# Reading a minibinder's interface with ribosomal RNA large subunit methyltransferase H

Target methyltransferase: MRVSIICVGRLTREYQGVWRHYERLLRPYLSLEVFEVPESPLALGEDQARAKEGAALLGLFRKGAFAVAVDPRGTEYSSEAWSAFLAGKKVDGQSSFQFVLGGASGLDSRVLEAAHTRWSLSSLTFPHQMARCIVLEQLYRGLRIERGEPYHH

Starting 94-residue minibinder: MKKKKKDDDFFDFEDYDNEDVYFIPAFLFQLARLGYPVSEKTKKALIEVAKSFTAEELAEEMEKVWDELDEKGGDAEEIIRKYIEDLRKKKKKQ

Predicted starting complex, target first:
């Protein structure tokens, strides 16, 4: 299983420890790559920043990968339902996944339209750096649930 | 302060005002990371012709590049050069 995180900006120091923790825990289960596009200055206005970041994210989409846009307008799952969704895709022969995360201005509509599915982490709003870490944690949790291994509950 | 390495400089063209400016640089950055680098001359040529197209139009064309790489495993330099010429022809019809 191959997973690419395509996202905006570099992790700040506050989140690097959490990220590295789950990155390490994921190593036995999947190959992980991260592609970070430049963060656009908010001084350009949110619409222009979102569009520039969105174009860069679209350039990172790869045919043959199942693209998941992480966005509040997407579908919410329980951890069990999320695990079952990913397991179903793997049984159907999908071996490559891309998780797309926007910057502070959110995901451009063109990114949402290009993705295969949209995933809402919560009805709550999270900082985009924290959302990136939550994606890794939920990947690990989903794999533990799938394999019947202790972590969830 | 430490300087970035050259292979991370794909996004360092701040004088371009098109909101779709980063599509091709991001595409080329991913290709290089996956073992399909192209020459700097070819990168600049693709970026230049791409200025005349939207990210949506470019996504459709670059999907064909991925198909050719996945099917044939060919030289990314040669494949990209072919698509530069195709885009130039489309630009002239505009």
């Amino acid at each position: 299983m191959r997973v690419s995180i395509i996202c905006v900006g570099r992790l700040t120091r506050e989140y690097q420890g959490v990220w590295r923790h789950y990155e390490r825990l994921l190593r036995p289960y999947l190959s992980l790559e991260v592609f970070e596009v430049p963060e656009s200055p908010l001084a350009l206005g949110e619409d222009q920043a979102r569009a520039k970041e969105g174009a860069a994210l679209l350039g990172l989409f790869r045919k043959g990968a199942f693209a998941v846009a992480v966005d509040p307008r997407g579908t919410e799952y329980s951890s069990e339902a999320w695990s079952a969704f990913l397991a179903g895709k793997k049984v159907d022969g999908q071996s490559s996944f891309q998780f797309v995360l926007g910057g502070a201005s959110g995901l451009d509509s063109r990114v949402l339209e290009a993705a295969h599915t949209r995933w809402s982490l919560s009805s709550l709003t999270f900082p985009h750096q924290m959302a990136r870490c939550i994606v890794l944690e939920q990947l690990y949790r989903g794999l533990r649930i799938e394999r019947g291994e202790p972590y969830h509950h | 302060m430490k300087k970035k390495k050259k292979d991370d400089d794909f996004f360092d063209f701040e004088d371009y005002d098109n909101e779709d400016v980063y599509f091709i640089p991001a595409f080329l950055f991913q290709l290089a990371r996956l073992g399909y680098p192209v020459s700097e001359k070819t990168k600049k040529a693709l970026i230049e012709v791409a200025k005349s197209f939207t990210a949506e139009e470019l996504a459709e064309e670059m999907e064909k590049v991925w198909d050719e790489l996945d099917e044939k495993g060919g030289d990314a330099e040669e494949i990209i050069r072919k698509y530069i010429e195709d885009l130039r022809k489309k630009k002239k019809k505009q």

The target site comprised a strand and loop (E33 to P38), a helix (Q48 to L60), the following loop (F61 to K63) and nearby R110. The binder faced it mainly with helices 2 and 4. All structures and outcomes here were computed, and none came from an experiment. Each variant was made from the incumbent, the best design so far, and every change was to the binder.

## The target's strand and helix

Variant 1 carried R33->Q in helix 2, where arginine had hydrogen-bonded to the backbone of target V34 and rested on target F35. It scored below the incumbent. Glutamine kept both interactions, so the local contacts did not explain the drop.

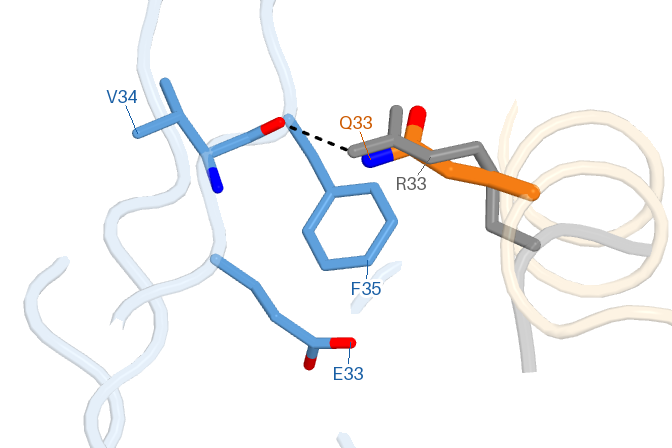
R33->Q beside target E33, V34 and F35, with the old side chain gray, the new one orange and target residues blue. Dashes in these pictures mark polar contacts in a single prediction; a bond that most other predictions lack is treated as absent in the text.

Variant 2, F11->M, replaced a loop residue that lay against target P38. Predicted binding was much weaker, and the binder could not be placed reliably. Aromatic rings stack well on proline, and flexible methionine may have been a poor substitute.

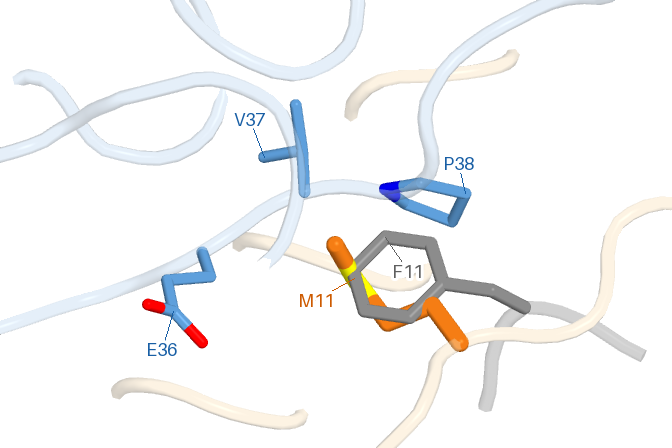
F11->M overlaid on the earlier pose, near target E36, V37 and P38.

Variant 3 made Y22->D in helix 2, where tyrosine had touched target A56. It scored far below the incumbent, with no dependable binding geometry. A short, charged side chain probably could not cover this nonpolar spot.

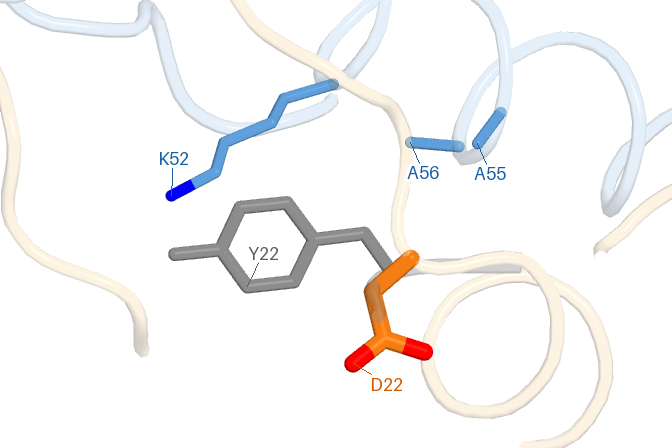
Y22->D overlaid on the earlier pose, near target K52, A55 and A56.

Variant 4 tried Y22->W at the same contact with target A56. The change was predicted to be strongly deleterious and left the pose uncertain. With both replacements failing, the position seemed to need tyrosine's particular size and shape.

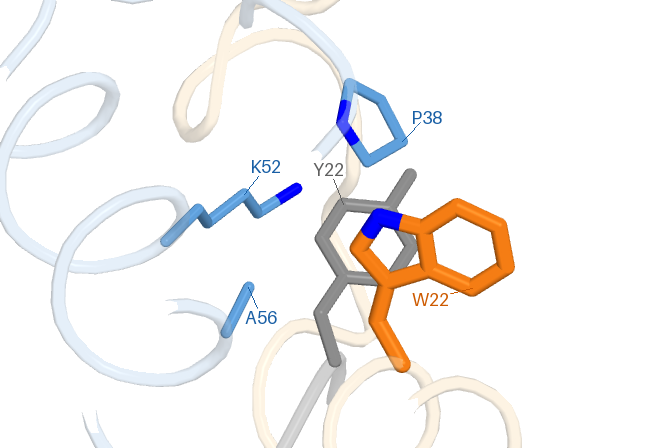
Y22->W overlaid on the earlier pose, near target P38, K52 and A56.

## The target's helix and adjoining loop

Variant 5 combined F27->Y, Q30->E and A55->P. Binder F27 had touched target G59, binder Q30 had met target F35 and hydrogen-bonded to the target's L60 backbone, and binder A55 had grazed target A55, L58 and R110. The modelled interaction got much weaker, and no trustworthy pose emerged. Glutamate's lack of a hydrogen-bond donor or proline's strain on helix 4 could have contributed, but neither was isolated.

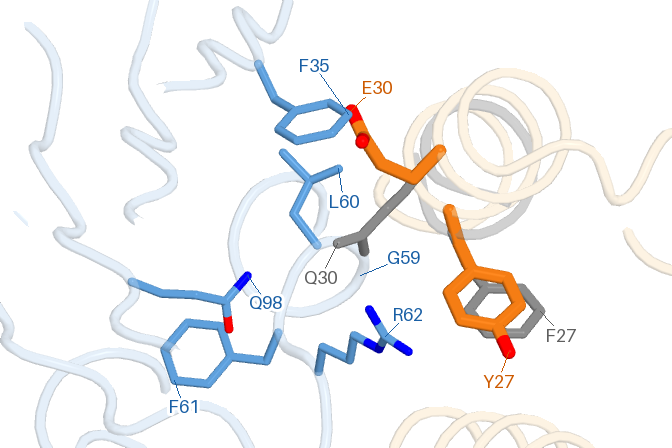
Q30->E and F27->Y overlaid on the earlier pose, near target F35, G59 and L60.

Variant 6 joined L34->F, E56->Q and E63->K, whose original residues had contacted target R62, R110 and K63, respectively. It scored far below the incumbent and could not be docked convincingly. Removing two acids that faced basic target residues, one in a salt bridge with R110, plausibly hurt, though the bulkier phenylalanine might have too.

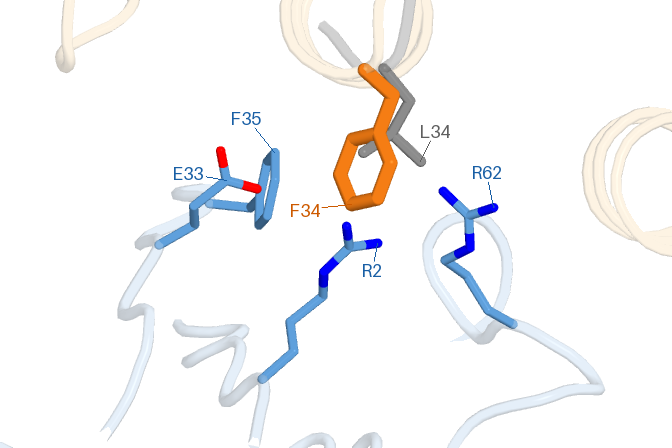
L34->F near target E33, F35 and R62.

Variant 7, P25->L, altered a helix 2 residue with no lasting target contact. Predicted binding was far weaker, with the placement unresolved. Contacts offered no explanation, although proline may have helped shape the helix.

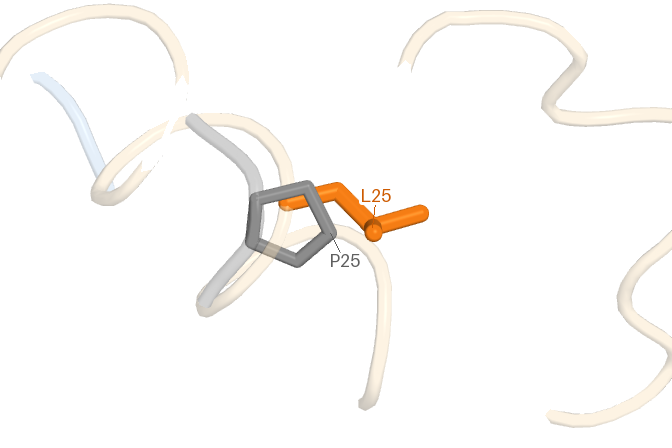
P25->L, with no target residue close enough to draw.

Variant 8 made Q30->L, R33->Y and D70->S. The first two residues had hydrogen-bonded to the target backbone at L60 and V34, and the third had formed a salt bridge with target R62. The set was predicted to be deleterious. The binder adopted a different pose, with its L30 on target Y15, V18 and M130 and its Y33 hydrogen-bonded to target E137 and Q138. Losing the polar anchors may have released it from the original site.

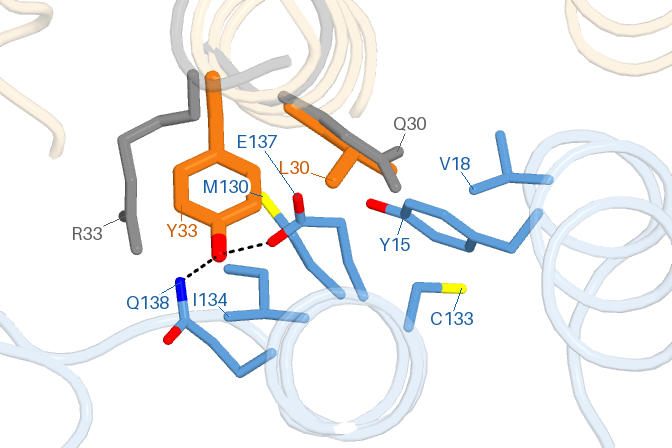
Q30->L and R33->Y near target Y15, M130, E137 and Q138, with the old binder overlaid on the new pose.

Variant 9, F27->K, replaced the ring lying over target G59. The modelled interaction got far weaker, leaving no credible pose. Glycine exposes a flat patch of helix, which probably suited a ring better than a charged chain.

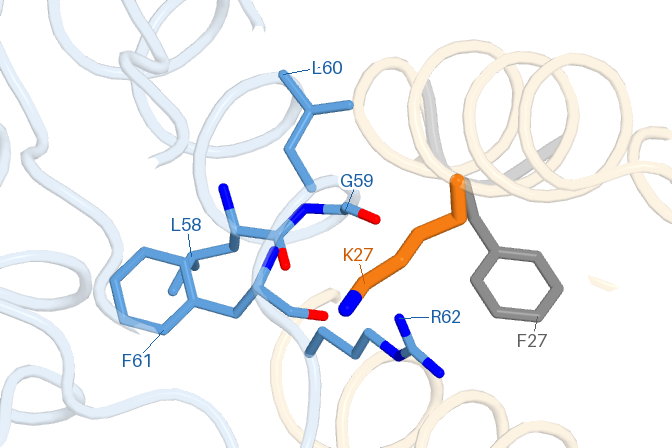
F27->K overlaid on the earlier pose, near target L58, G59 and R62.

Variant 10 introduced A55->L in helix 4, where alanine had only brushed target A55, L58 and R110. It scored above the starting design and became the incumbent. Leucine settled against all three, apparently filling space that alanine had left open. Neighbouring contacts also shifted: binder F13 reached target P38, and binder Y22 moved from target A56 to K52.

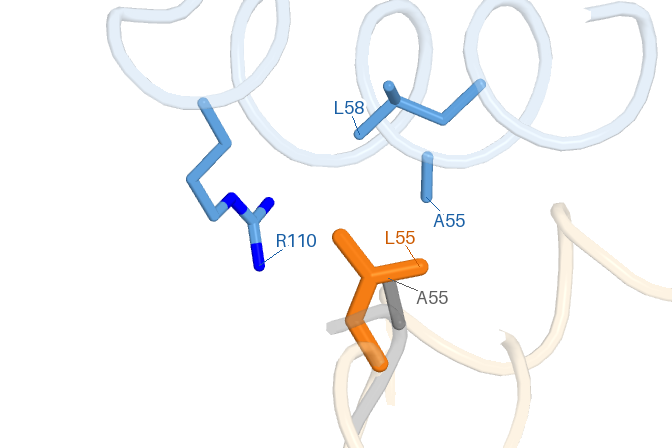
A55->L beside target A55, L58 and R110.

## The strand edge and charged rim

Variant 11 repeated R33->Q on the new incumbent, where arginine still engaged target V34 and F35. Predicted binding was weaker. Glutamine again preserved those contacts, but others disappeared, including binder F29 on target F35 and binder L55 on target R110. Arginine may have helped seat the binder indirectly.

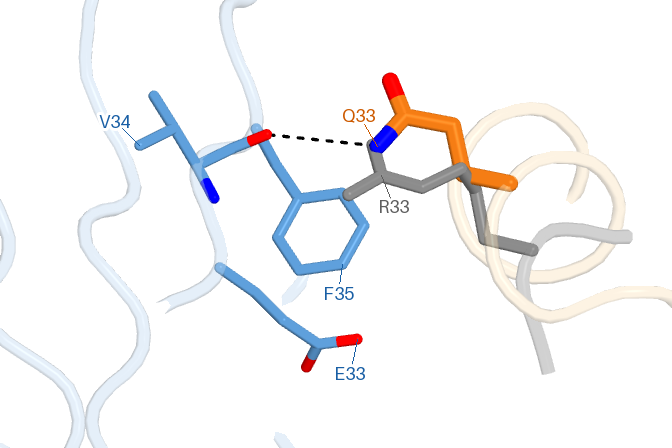
R33->Q beside target E33, V34 and F35.

Variant 12 combined L34->K, M62->R and E63->D. Binder L34 had skimmed target R62, binder M62 had lacked a steady partner, and binder E63 had formed a salt bridge with target K63. The set was predicted to be beneficial and was carried forward. Binder K34 formed a salt bridge with target E33, while binder D63 still touched target K63. Binder R62 lay against target F61 and hydrogen-bonded to the target backbone at L58 and F61. These polar links probably outweighed lost packing, such as binder L55 on target L58, but no single change could be credited.

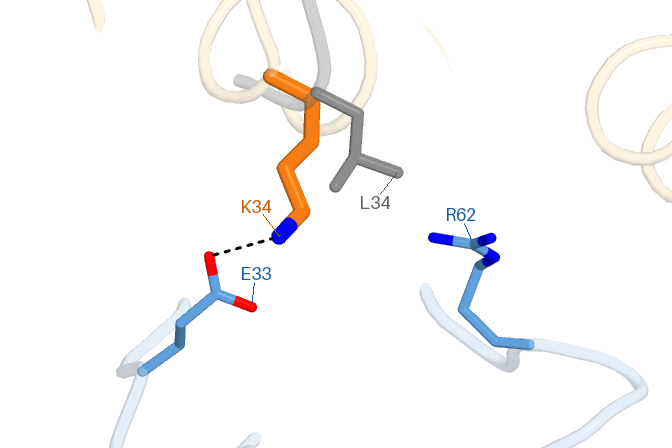
L34->K beside target E33 and R62.

Variant 13, D70->E, lengthened the helix 4 acid paired with target R62. It was predicted to be neutral, so the incumbent stayed. The salt bridge persisted, suggesting that either acid could reach.

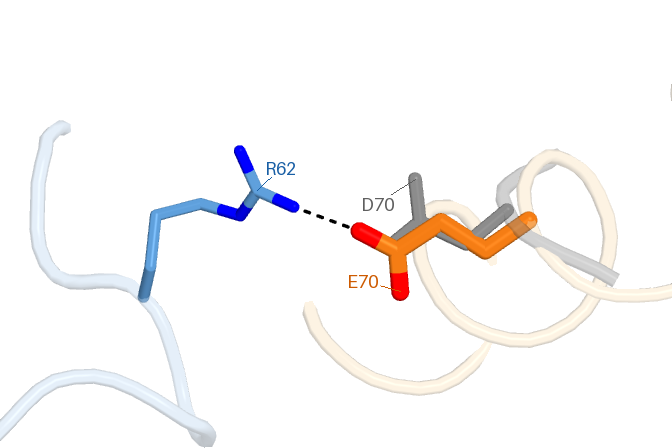
D70->E beside target R62.

Variant 14 carried F13->Y, V49->I and D70->E. The binder's loop residue F13 had touched target P38, K52 and A56, its V49 in helix 3 had no regular partner, and its D70 had paired with target R62. The variant scored about level with the incumbent and was not kept. The salt bridge survived, while neither tyrosine nor isoleucine held a target contact. Why the lost packing cost so little was unclear.

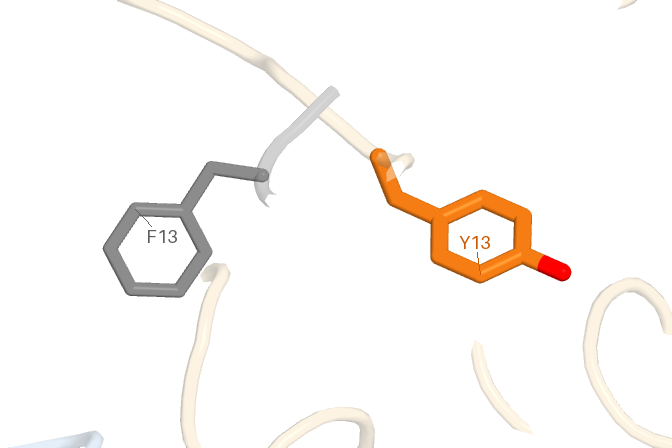
F13->Y with the old binder overlaid on the new pose and no target residue close enough to draw.

Variant 15 grouped D9->E in helix 1, D70->E and K82->R in helix 5. Of these, only D70 had consistently met the target, at its R62. Predicted binding was essentially unchanged, and the incumbent remained. The changes conserved charge, kept the salt bridge and added no contacts, which likely explained the tie.

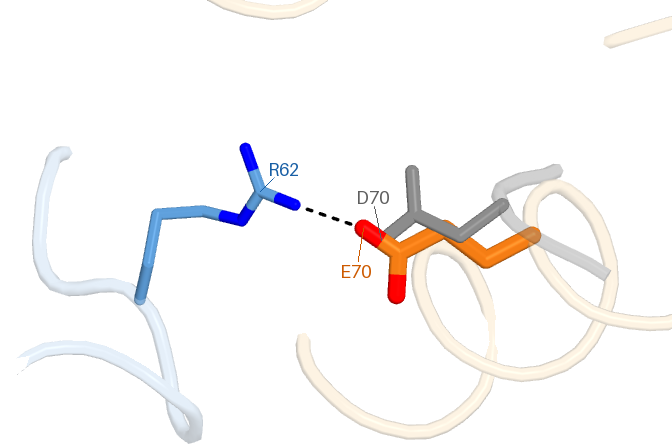
D70->E beside target R62.

## Along the target's helix

Variant 16 made A26->G, L55->M and R62->P. Binder A26 had nestled against target A56 and L60, binder L55 had touched target R110, and binder R62 had bonded to the target backbone at L58 and F61. It scored far below the incumbent, without a reliable pose. Glycine and proline may have destabilized helices 2 and 4, and proline could not supply arginine's hydrogen bonds, but the effects were not separated.

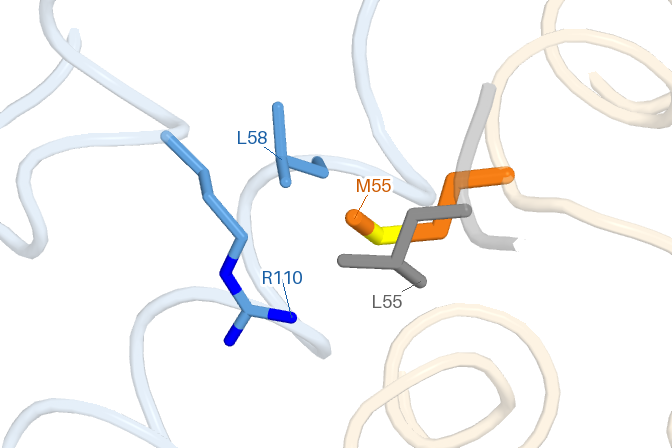
L55->M beside target L58 and R110.

Variant 17 combined F11->Y, A26->I and R62->M. The old residues had contacted target V37 and P38, target A56 and L60, and target L58 and F61, respectively. The modelled interaction got much weaker, and the binder's position was uncertain. Isoleucine may have crowded a space sized for alanine, and methionine lacked arginine's donors, though any of the three changes could have been responsible.

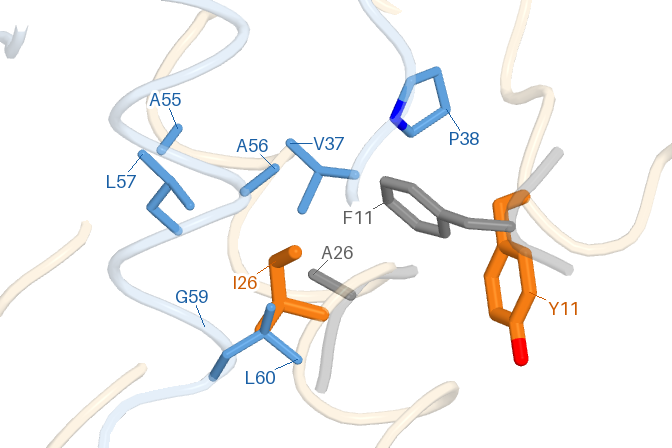
A26->I and F11->Y overlaid on the earlier pose, near target V37, P38, A56 and L60.

## The whole interface

The best design was variant 12, carrying L34->K, A55->L, M62->R and E63->D. It scored far above the starting design, and its interface was predicted with confidence.

Final sequence: MKKKKKDDDFFDFEDYDNEDVYFIPAFLFQLARKGYPVSEKTKKALIEVAKSFTLEELAEERDKVWDELDEKGGDAEEIIRKYIEDLRKKKKKQ

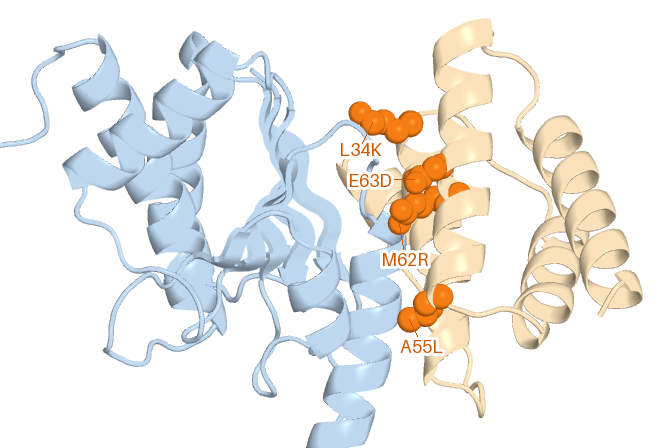
The final complex, with the target pale blue, the binder pale orange and side chains that differ from the start as orange spheres.

The predictions favored a binder with closely fitted packing: phenylalanine at position 11 against target P38, tyrosine at 22 along the target helix, and leucine at 55 near target R110. They also favored keeping binder P25 and F27, although neither held a steady target contact in the final model. Evidence for a small alanine at 26 came only from combined changes.

Around that packing, the favored design offered hydrogen bonds to the target backbone from binder Q30, R33 and R62, with only R33 tested alone. It also matched charges, placing binder K34 by target E33 and acids by target R62, K63 and R110. Either acid served at binder position 70. The predictions argued against aspartate or tryptophan at 22, lysine at 27, and combinations that removed backbone-binding side chains, put proline into helix 4 or stripped the acids facing the target's basic rim.